Designing a minibinder against ribosomal protein uL6

The target is the bacterial large ribosomal subunit protein uL6.

Target sequence: MSKIGKKPIIIKDGVEVKINNKTVAVKGPKGELSYTLLDGVNAKVNEGSLEVSIDNDEKRNLRGLTRTLISNMIEGVTTGYEKKLLVIGVGYAAKKEGKGIQLSLGLSHKINFEIPASIQYEVEQDQKGNYVITLKSIDKQYLGEVASKIRDLKKPEPYKGKGIRYFDEVVKLKAGKTAKK

Starting binder sequence: MKWEAELRVERQEIDGITIVSLIIMAIPDDPDEPPIRLVDNIELPKGEDLTPEEIKEKVKEILKKRGIKLSGPVRVYTKGGELEDVLEVDTN

The predicted pose of the binder on its target:
């Protein structure tokens, strides 16, 4: 962690980075992000890269956190972030409804999950009949938390693997066997 | 141009201090204008927090400095995307 905090961050083409009075502003095609540096944490732009430094060694974890956050900001305003969820199970379904997604998860009622305006979402059905929820945002952490909350509506059960999982998630099925679903 | 604003308040303890992060996402009503995310970090002694009034004043200050005029109240969300409060903030 301490060594990654020292590594310069490459500023991608199309990204403008400005530092003014402890504020790091990152502007790119998908939006603008800003971040206020903490006391004793400094940032400097030098020939297409950004370096994070600290006034003393006691703040090395803050340097690492700051570097990671700024790096995520640069990627967010250029490429953006995406999370995909699979809704798996006979009778399970998802569709866009109102300000979010309506889910049928084998309960006595349908679940309406409101999605904040800052997160873009789409729902489609794959060739196997499973539903795929795609979430996009410039904010990596928020996107991950919202995706996690949707998954928590119906975690994969250990016998048949029914439920909501991340697209890249490996679900272990019961009795100590490892099975890919 | 008017903006829809969302606020999350996140708390972290690192290196012996408490960090309160005010995370504002502003979405313009102009489809040709991209969104803006503003993060202000407030360092506090371990175990301390901001009062609701301190948060509201900080949010107001941040939005006014960027010239963001709101179309409605600031919606406050949990980290999981659940609406937990609304703040009436005068930025005009």
């Amino acid at each position: 962690m301490s060594k990654i905090g020292k590594k310069p961050i490459i500023i991608k083409d199309g990204v403008e980075v400005k530092i003014n009075n402890k504020t790091v502003a990152v502007k790119g095609p998908k939006g603008e992000l800003s971040y206020t540096l903490l006391d004793g944490v400094n940032a400097k732009v030098n020939e297409g890269s950004l370096e994070v430094s600290i006034d003393n060694d006691e703040k090395r974890n803050l340097r690492g956190l700051t570097r990671t956050l700024i790096s995520n900001m640069i990627e967010g305003v250029t490429t953006g972030y995406e999370k995909k969820l699979l809704v798996i199970g006979v009778g399970y379904a998802a569709k866009k409804e109102g300000k979010g997604i309506q889910l049928s998860l084998g309960l006595s009622h349908k679940i309406n999950f409101e999605i904040p305006a800052s997160i873009q979402y789409e729902v489609e059905q794959d060739q196997k009949g499973n539903y795929v929820i795609t979430l996009k945002s410039i904010d990596k952490q928020y996107l991950g938390e919202v995706a996690s909350k949707i998954r928590d509506l119906k975690k994969p059960e250990p016998y048949k693997g029914k439920g909501i999982r991340y697209f890249d998630e490996v679900v272990k099925l019961k009795a100590g066997k490892t099975a890919k679903k | 141009m008017k903006w829809e604003a969302e606020l999350r308040v996140e708390r972290q303890e690192i290196d012996g201090i408490t960090i309160v992060s005010l995370i504002i996402m502003a979405i313009p009503d102009d489809p040709d204008e991209p969104p803006i995310r503003l993060v202000d970090n407030i360092e506090l002694p371990k175990g301390e927090d901001l009062t609701p009034e301190e948060i509201k004043e900080k949010v107001k200050e941040i939005l006014k400095k960027r010239g963001i005029k709101l179309s409605g109240p600031v919606r406050v969300y949990t980290k999981g995307g659940e609406l937990e409060d609304v703040l009436e903030v005068d930025t005009n």

All structures here are computed, and every effect on binding is a prediction drawn from the modelled interface rather than a measurement.

Q: The binder's E6, on its first strand, rests against target P116 and hydrogen bonds to the backbone of A117 and S118 and to the S118 side chain. What does swapping E to Q at position 6 do?

A: Computed binding drops sharply, and the starting design remains the parent, the best design so far. The binder cannot be placed reliably, so its new contacts are unknown. Glutamine has nearly the shape of glutamate, which suggests that the charged, hydrogen-bond-accepting carboxylate is what matters.

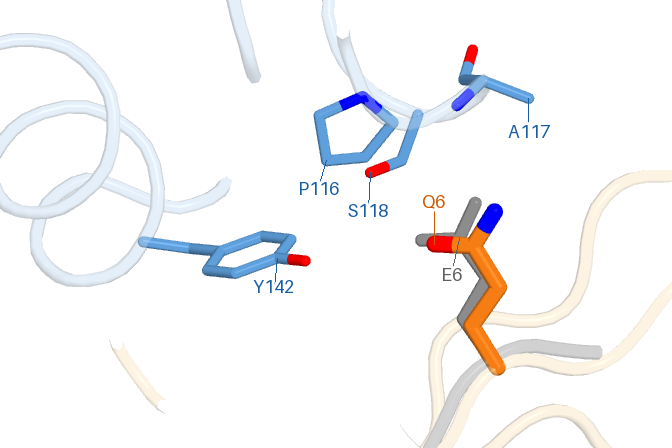
E to Q at position 6, with the old side chain gray, the new one orange, and target P116, A117, S118 and Y142 blue. Throughout, dashed lines are the polar contacts of just the one model drawn; a bond that most other predictions lack is treated as absent in the text.

Q: Further along that strand, binder I14 touches target N61, L62 and L65 on a helix. How does I to F at position 14 fare?

A: It ranks about level with the parent and is not kept. The ring reaches only target L62, and binder D15 loses its hold on target N61. These losses do not explain the unchanged ranking.

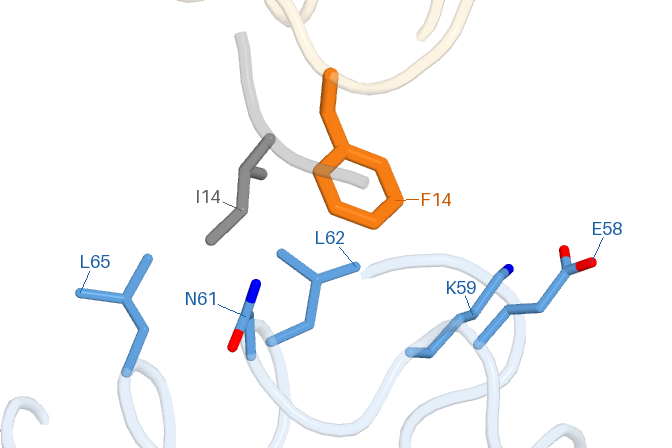
I to F at position 14, beside target N61, L62 and L65.

Q: Binder Y77, on the fourth strand, lies against target P116. What follows from Y to E at position 77?

A: The swap is predicted to impair binding, so Y77 stays. The glutamate hydrogen bonds to target Y142 but leaves P116. Among other shifts, binder E6 loses its bond to the target's S118 backbone, and binder E10 approaches the like-charged target E145. These costs may outweigh a new salt bridge between binder E43 and target K59.

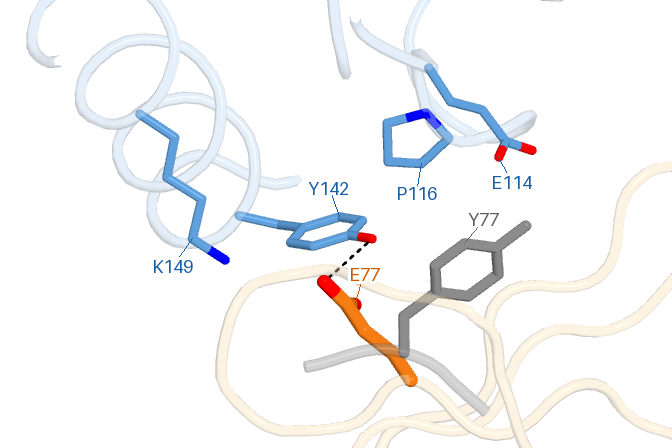
Y to E at position 77, with target E114, P116, Y142 and K149.

Q: On the second strand, binder I17 only grazes target L62. Does I to V at position 17 matter?

A: Computed binding hardly moves, and the parent stands. The shorter valine has no lasting contact with the target, so the original touch probably contributes little.

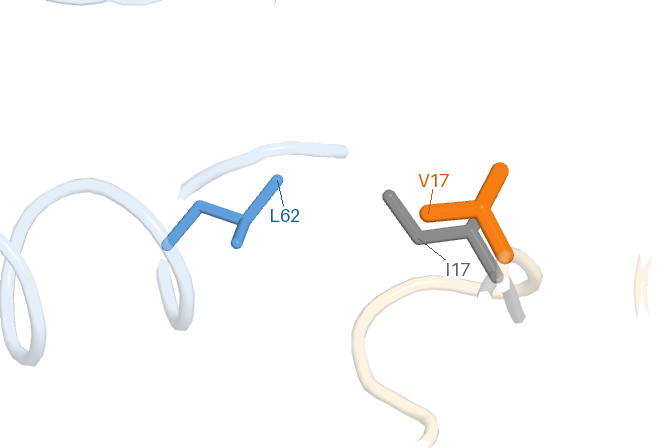
I to V at position 17, near target L62.

Q: Binder E6 hydrogen bonds to the target loop at A117 and S118. What about E to H at position 6?

A: This design ranks lower and is dropped. No dependable bound arrangement emerges, but histidine presumably cannot reproduce the carboxylate's hydrogen bonds.

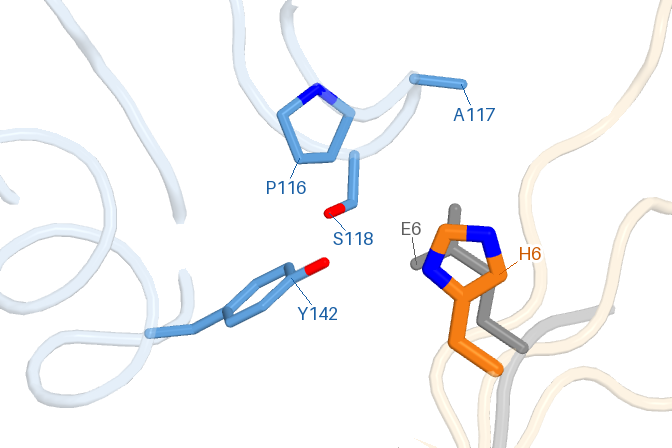
E to H at position 6, with target P116, A117, S118 and Y142.

Q: Binder P35 sits in a loop and shares a backbone hydrogen bond with target E32. What happens with P to I at position 35?

A: The modelled interface improves, and this design becomes the parent. Isoleucine keeps the backbone bond and also nestles against target S118 and I138. Its branched, nonpolar side chain likely fills space that proline leaves open.

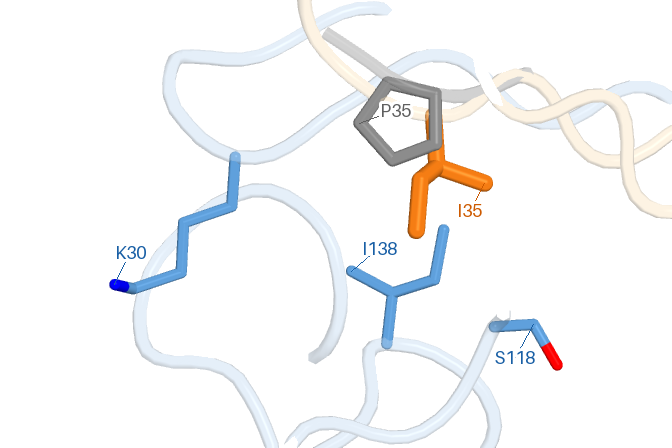
P to I at position 35, with target K30, S118 and I138.

Q: Next door, binder P34 touches target G31. How does P to K at position 34 compare with the new parent?

A: It ranks higher, so K34 is carried forward with I35. The lysine lies along target P29, K30 and G31. No salt bridge appears, so the gain may come from broader contact with this target loop, or from freeing the backbone of proline's constraint.

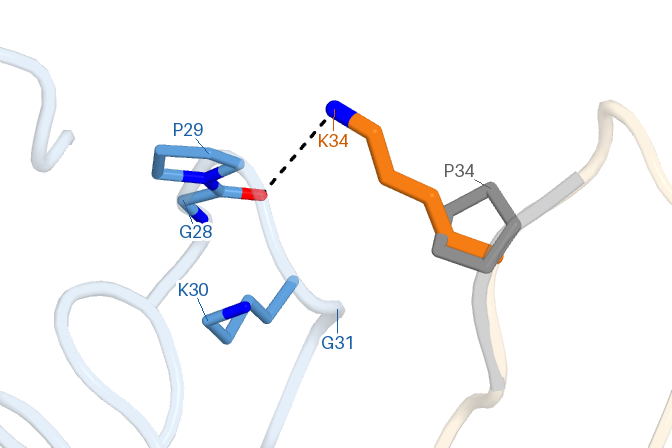
P to K at position 34, beside target G28, P29, K30 and G31.

Q: In this parent, binder E6 touches target P116, A117 and S118, with its hydrogen bonds intact. What comes of E to W at position 6?

A: The design ranks far lower and is discarded. The prediction gives no trustworthy placement for the binder. A bulky indole probably fits poorly here, and it cannot accept hydrogen bonds as glutamate does.

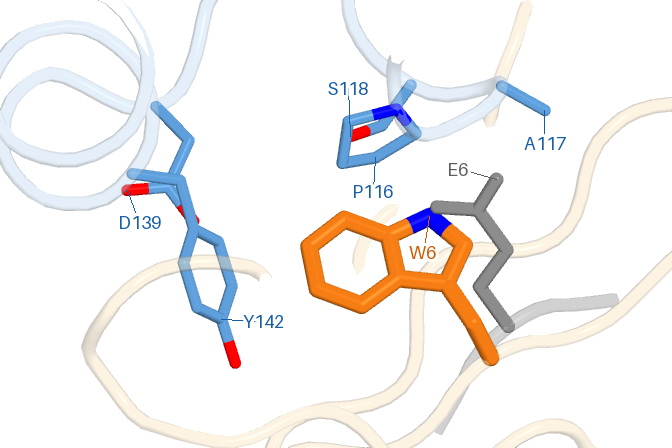
E to W at position 6, with target P116, A117, S118, D139 and Y142.

Q: Binder V39, on the third strand, pairs through its backbone with target S34 and T36 and leans on Y35. What is the effect of V to T at position 39?

A: Computed binding goes up, and T39 joins the parent. Its own contacts match those of valine, while elsewhere binder E82 regains a salt bridge to target K149 seen in the starting design. Threonine keeps the branched shape that suits a strand and adds a hydroxyl, which may suit the polar surroundings, but the local contacts do not explain the gain.

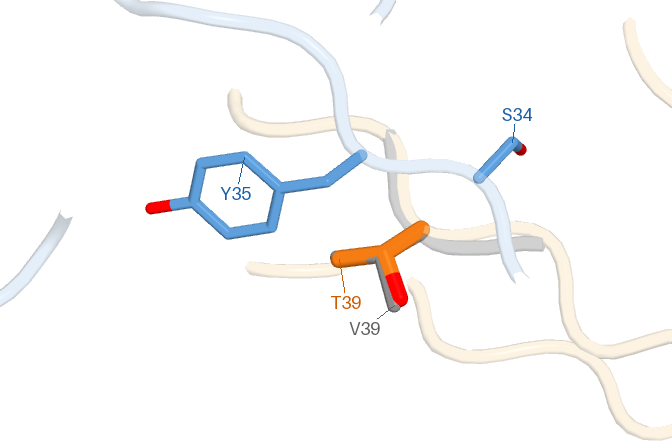
V to T at position 39, beside target S34 and Y35.

Q: Binder K60, on the first helix, makes no persistent contact with the target. What does K to A at position 60 do?

A: The ranking is essentially unchanged, and K60 stays. Alanine does not engage the target either, as expected for a position away from the interface.

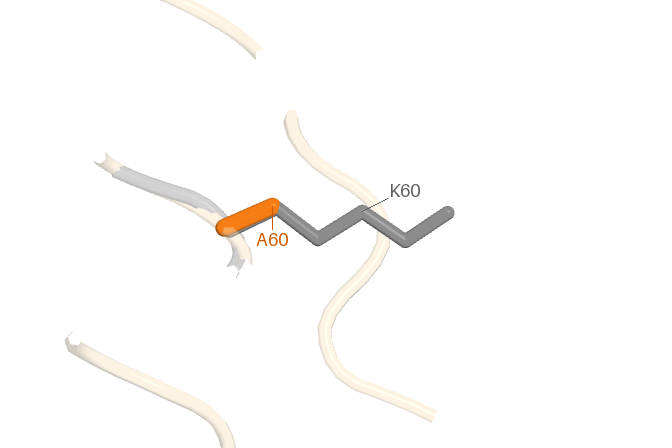
K to A at position 60, with no target residue near enough to draw.

Q: On the third strand, binder D40 brushes target T36. How does D to E at position 40 turn out?

A: Predicted binding holds steady, and the swap is not adopted. The longer acid still only skims T36. A hydrogen bond appears between binder K34 and the backbone of target G28, without evident benefit.

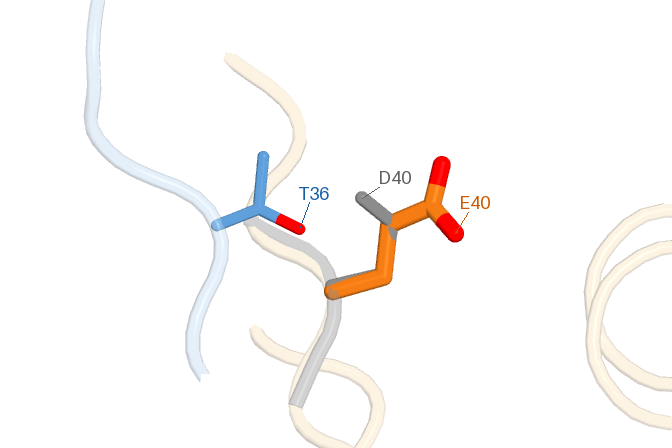
D to E at position 40, near target T36.

Q: Binder I35 sits against target S118 and I138 while its backbone bonds to E32. What happens with I to Q at position 35?

A: The modelled interface deteriorates, so the parent keeps I35. Glutamine retains the backbone bond and the contact with target I138 but loses S118. A flexible polar amide is probably a poorer partner for this partly nonpolar patch.

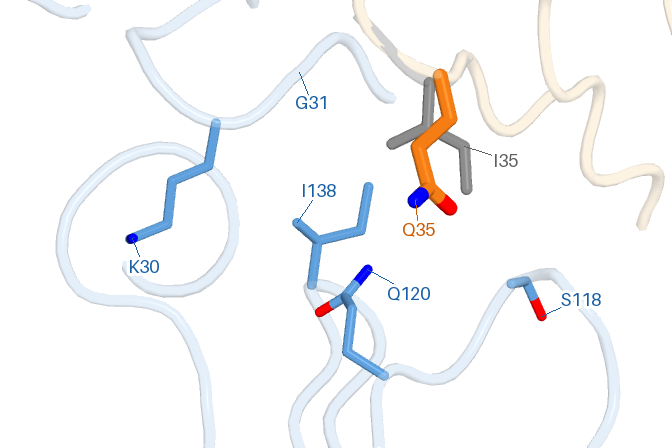
I to Q at position 35, with target K30, G31, S118, Q120 and I138.

Q: This trial also starts from binder I35 and its contacts with target E32, S118 and I138. Where does I to M at position 35 rank?

A: It ranks lower than the parent and is set aside. Methionine touches the same residues, so the contacts alone do not account for the loss. Being nonpolar seems insufficient, and isoleucine's compact, less flexible shape may be what fits.

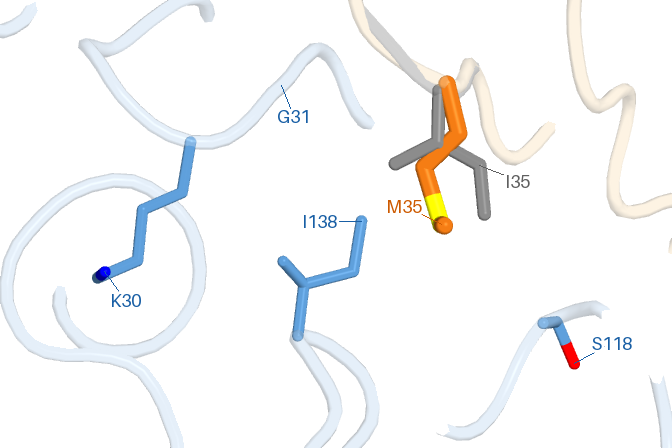
I to M at position 35, with target K30, G31, S118 and I138.

Q: Binder Q12, on the first strand, just reaches target L65. What results from Q to M at position 12?

A: Computed binding is about the same, and Q12 remains. Methionine settles more fully against L65, but this added nonpolar contact apparently counts for little.

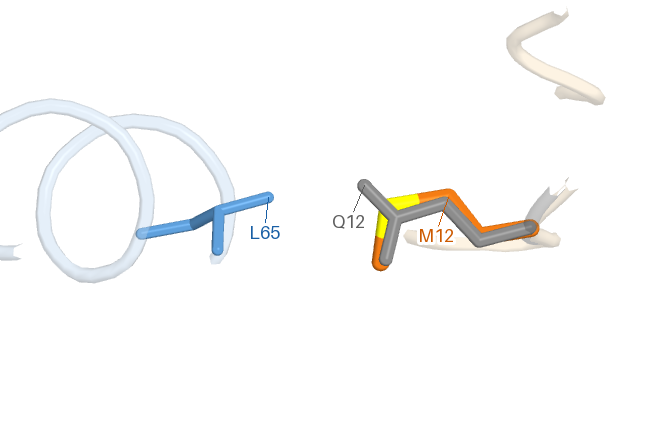
Q to M at position 12, beside target L65.

Q: Early in the same strand, binder E4 has a glancing contact with target A117. What does E to A at position 4 change?

A: The design ranks alongside the parent, which is retained. Alanine has no regular contact with the target, suggesting that this glutamate adds little to the interface.

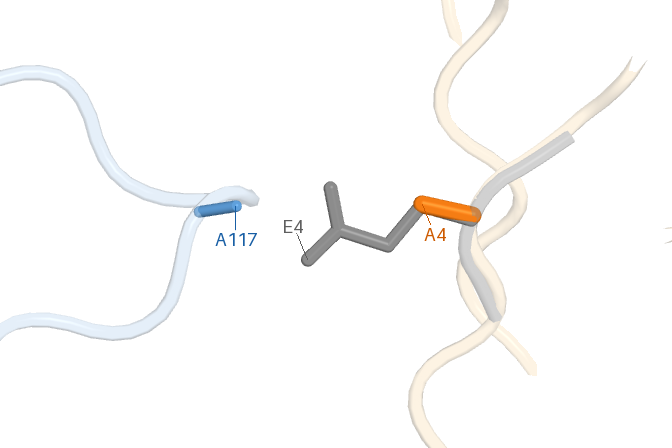
E to A at position 4, near target A117.

Q: Binder E6 lies against target P116 and A117 and hydrogen bonds to A117 and S118. How does E to M at position 6 fare?

A: The swap is predicted to impair binding severely, and E6 stays. Methionine touches target P116, A117, S118 and Y142 but makes none of the hydrogen bonds. Binder Y77 also leaves target P116, while binder K34 gains a bond to the target's G28 backbone. Extra packing seemingly cannot replace the carboxylate.

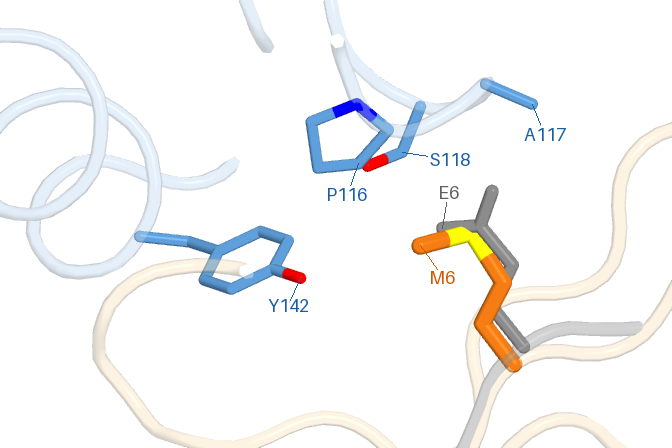
E to M at position 6, with target P116, A117, S118 and Y142.

The best design overall combines P to K at position 34, P to I at position 35 and V to T at position 39. It ranks far higher than the start, and its interface is predicted with confidence.

Final binder sequence: MKWEAELRVERQEIDGITIVSLIIMAIPDDPDEKIIRLTDNIELPKGEDLTPEEIKEKVKEILKKRGIKLSGPVRVYTKGGELEDVLEVDTN

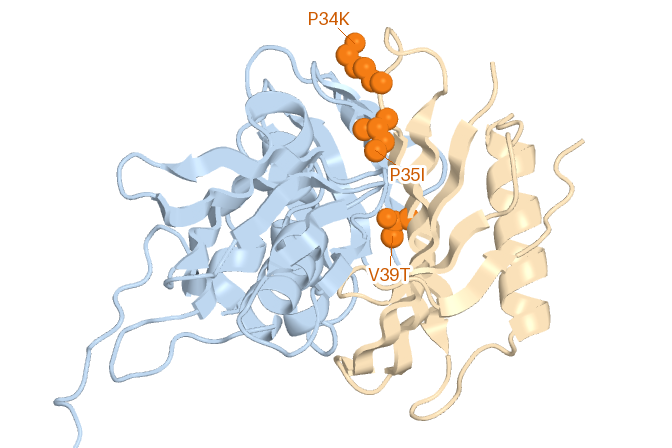
The final complex, with the target pale blue, the binder pale orange, and side chains that differ from the start as orange spheres.

The predictions favor, above all, a glutamate at binder position 6 to hydrogen bond with the target's A117 and S118 loop, with tyrosine at position 77 against neighboring P116. They also favor backbone pairing with target E32, S34 and T36 through binder positions 35, 37 and 39. Along that stretch, the preferred side chains among those tried are lysine at 34, compact nonpolar isoleucine at 35 and threonine at 39. Binder R8 and R37 form modelled salt bridges with target D139, though no trial tests them.

The swaps to avoid, by these predictions, are Q, H, W or M at binder position 6, E at 77, Q or M at 35, and a return to proline at 34 or 35. Those tried at positions 4, 12, 14, 17, 40 and 60 leave computed binding about where it is.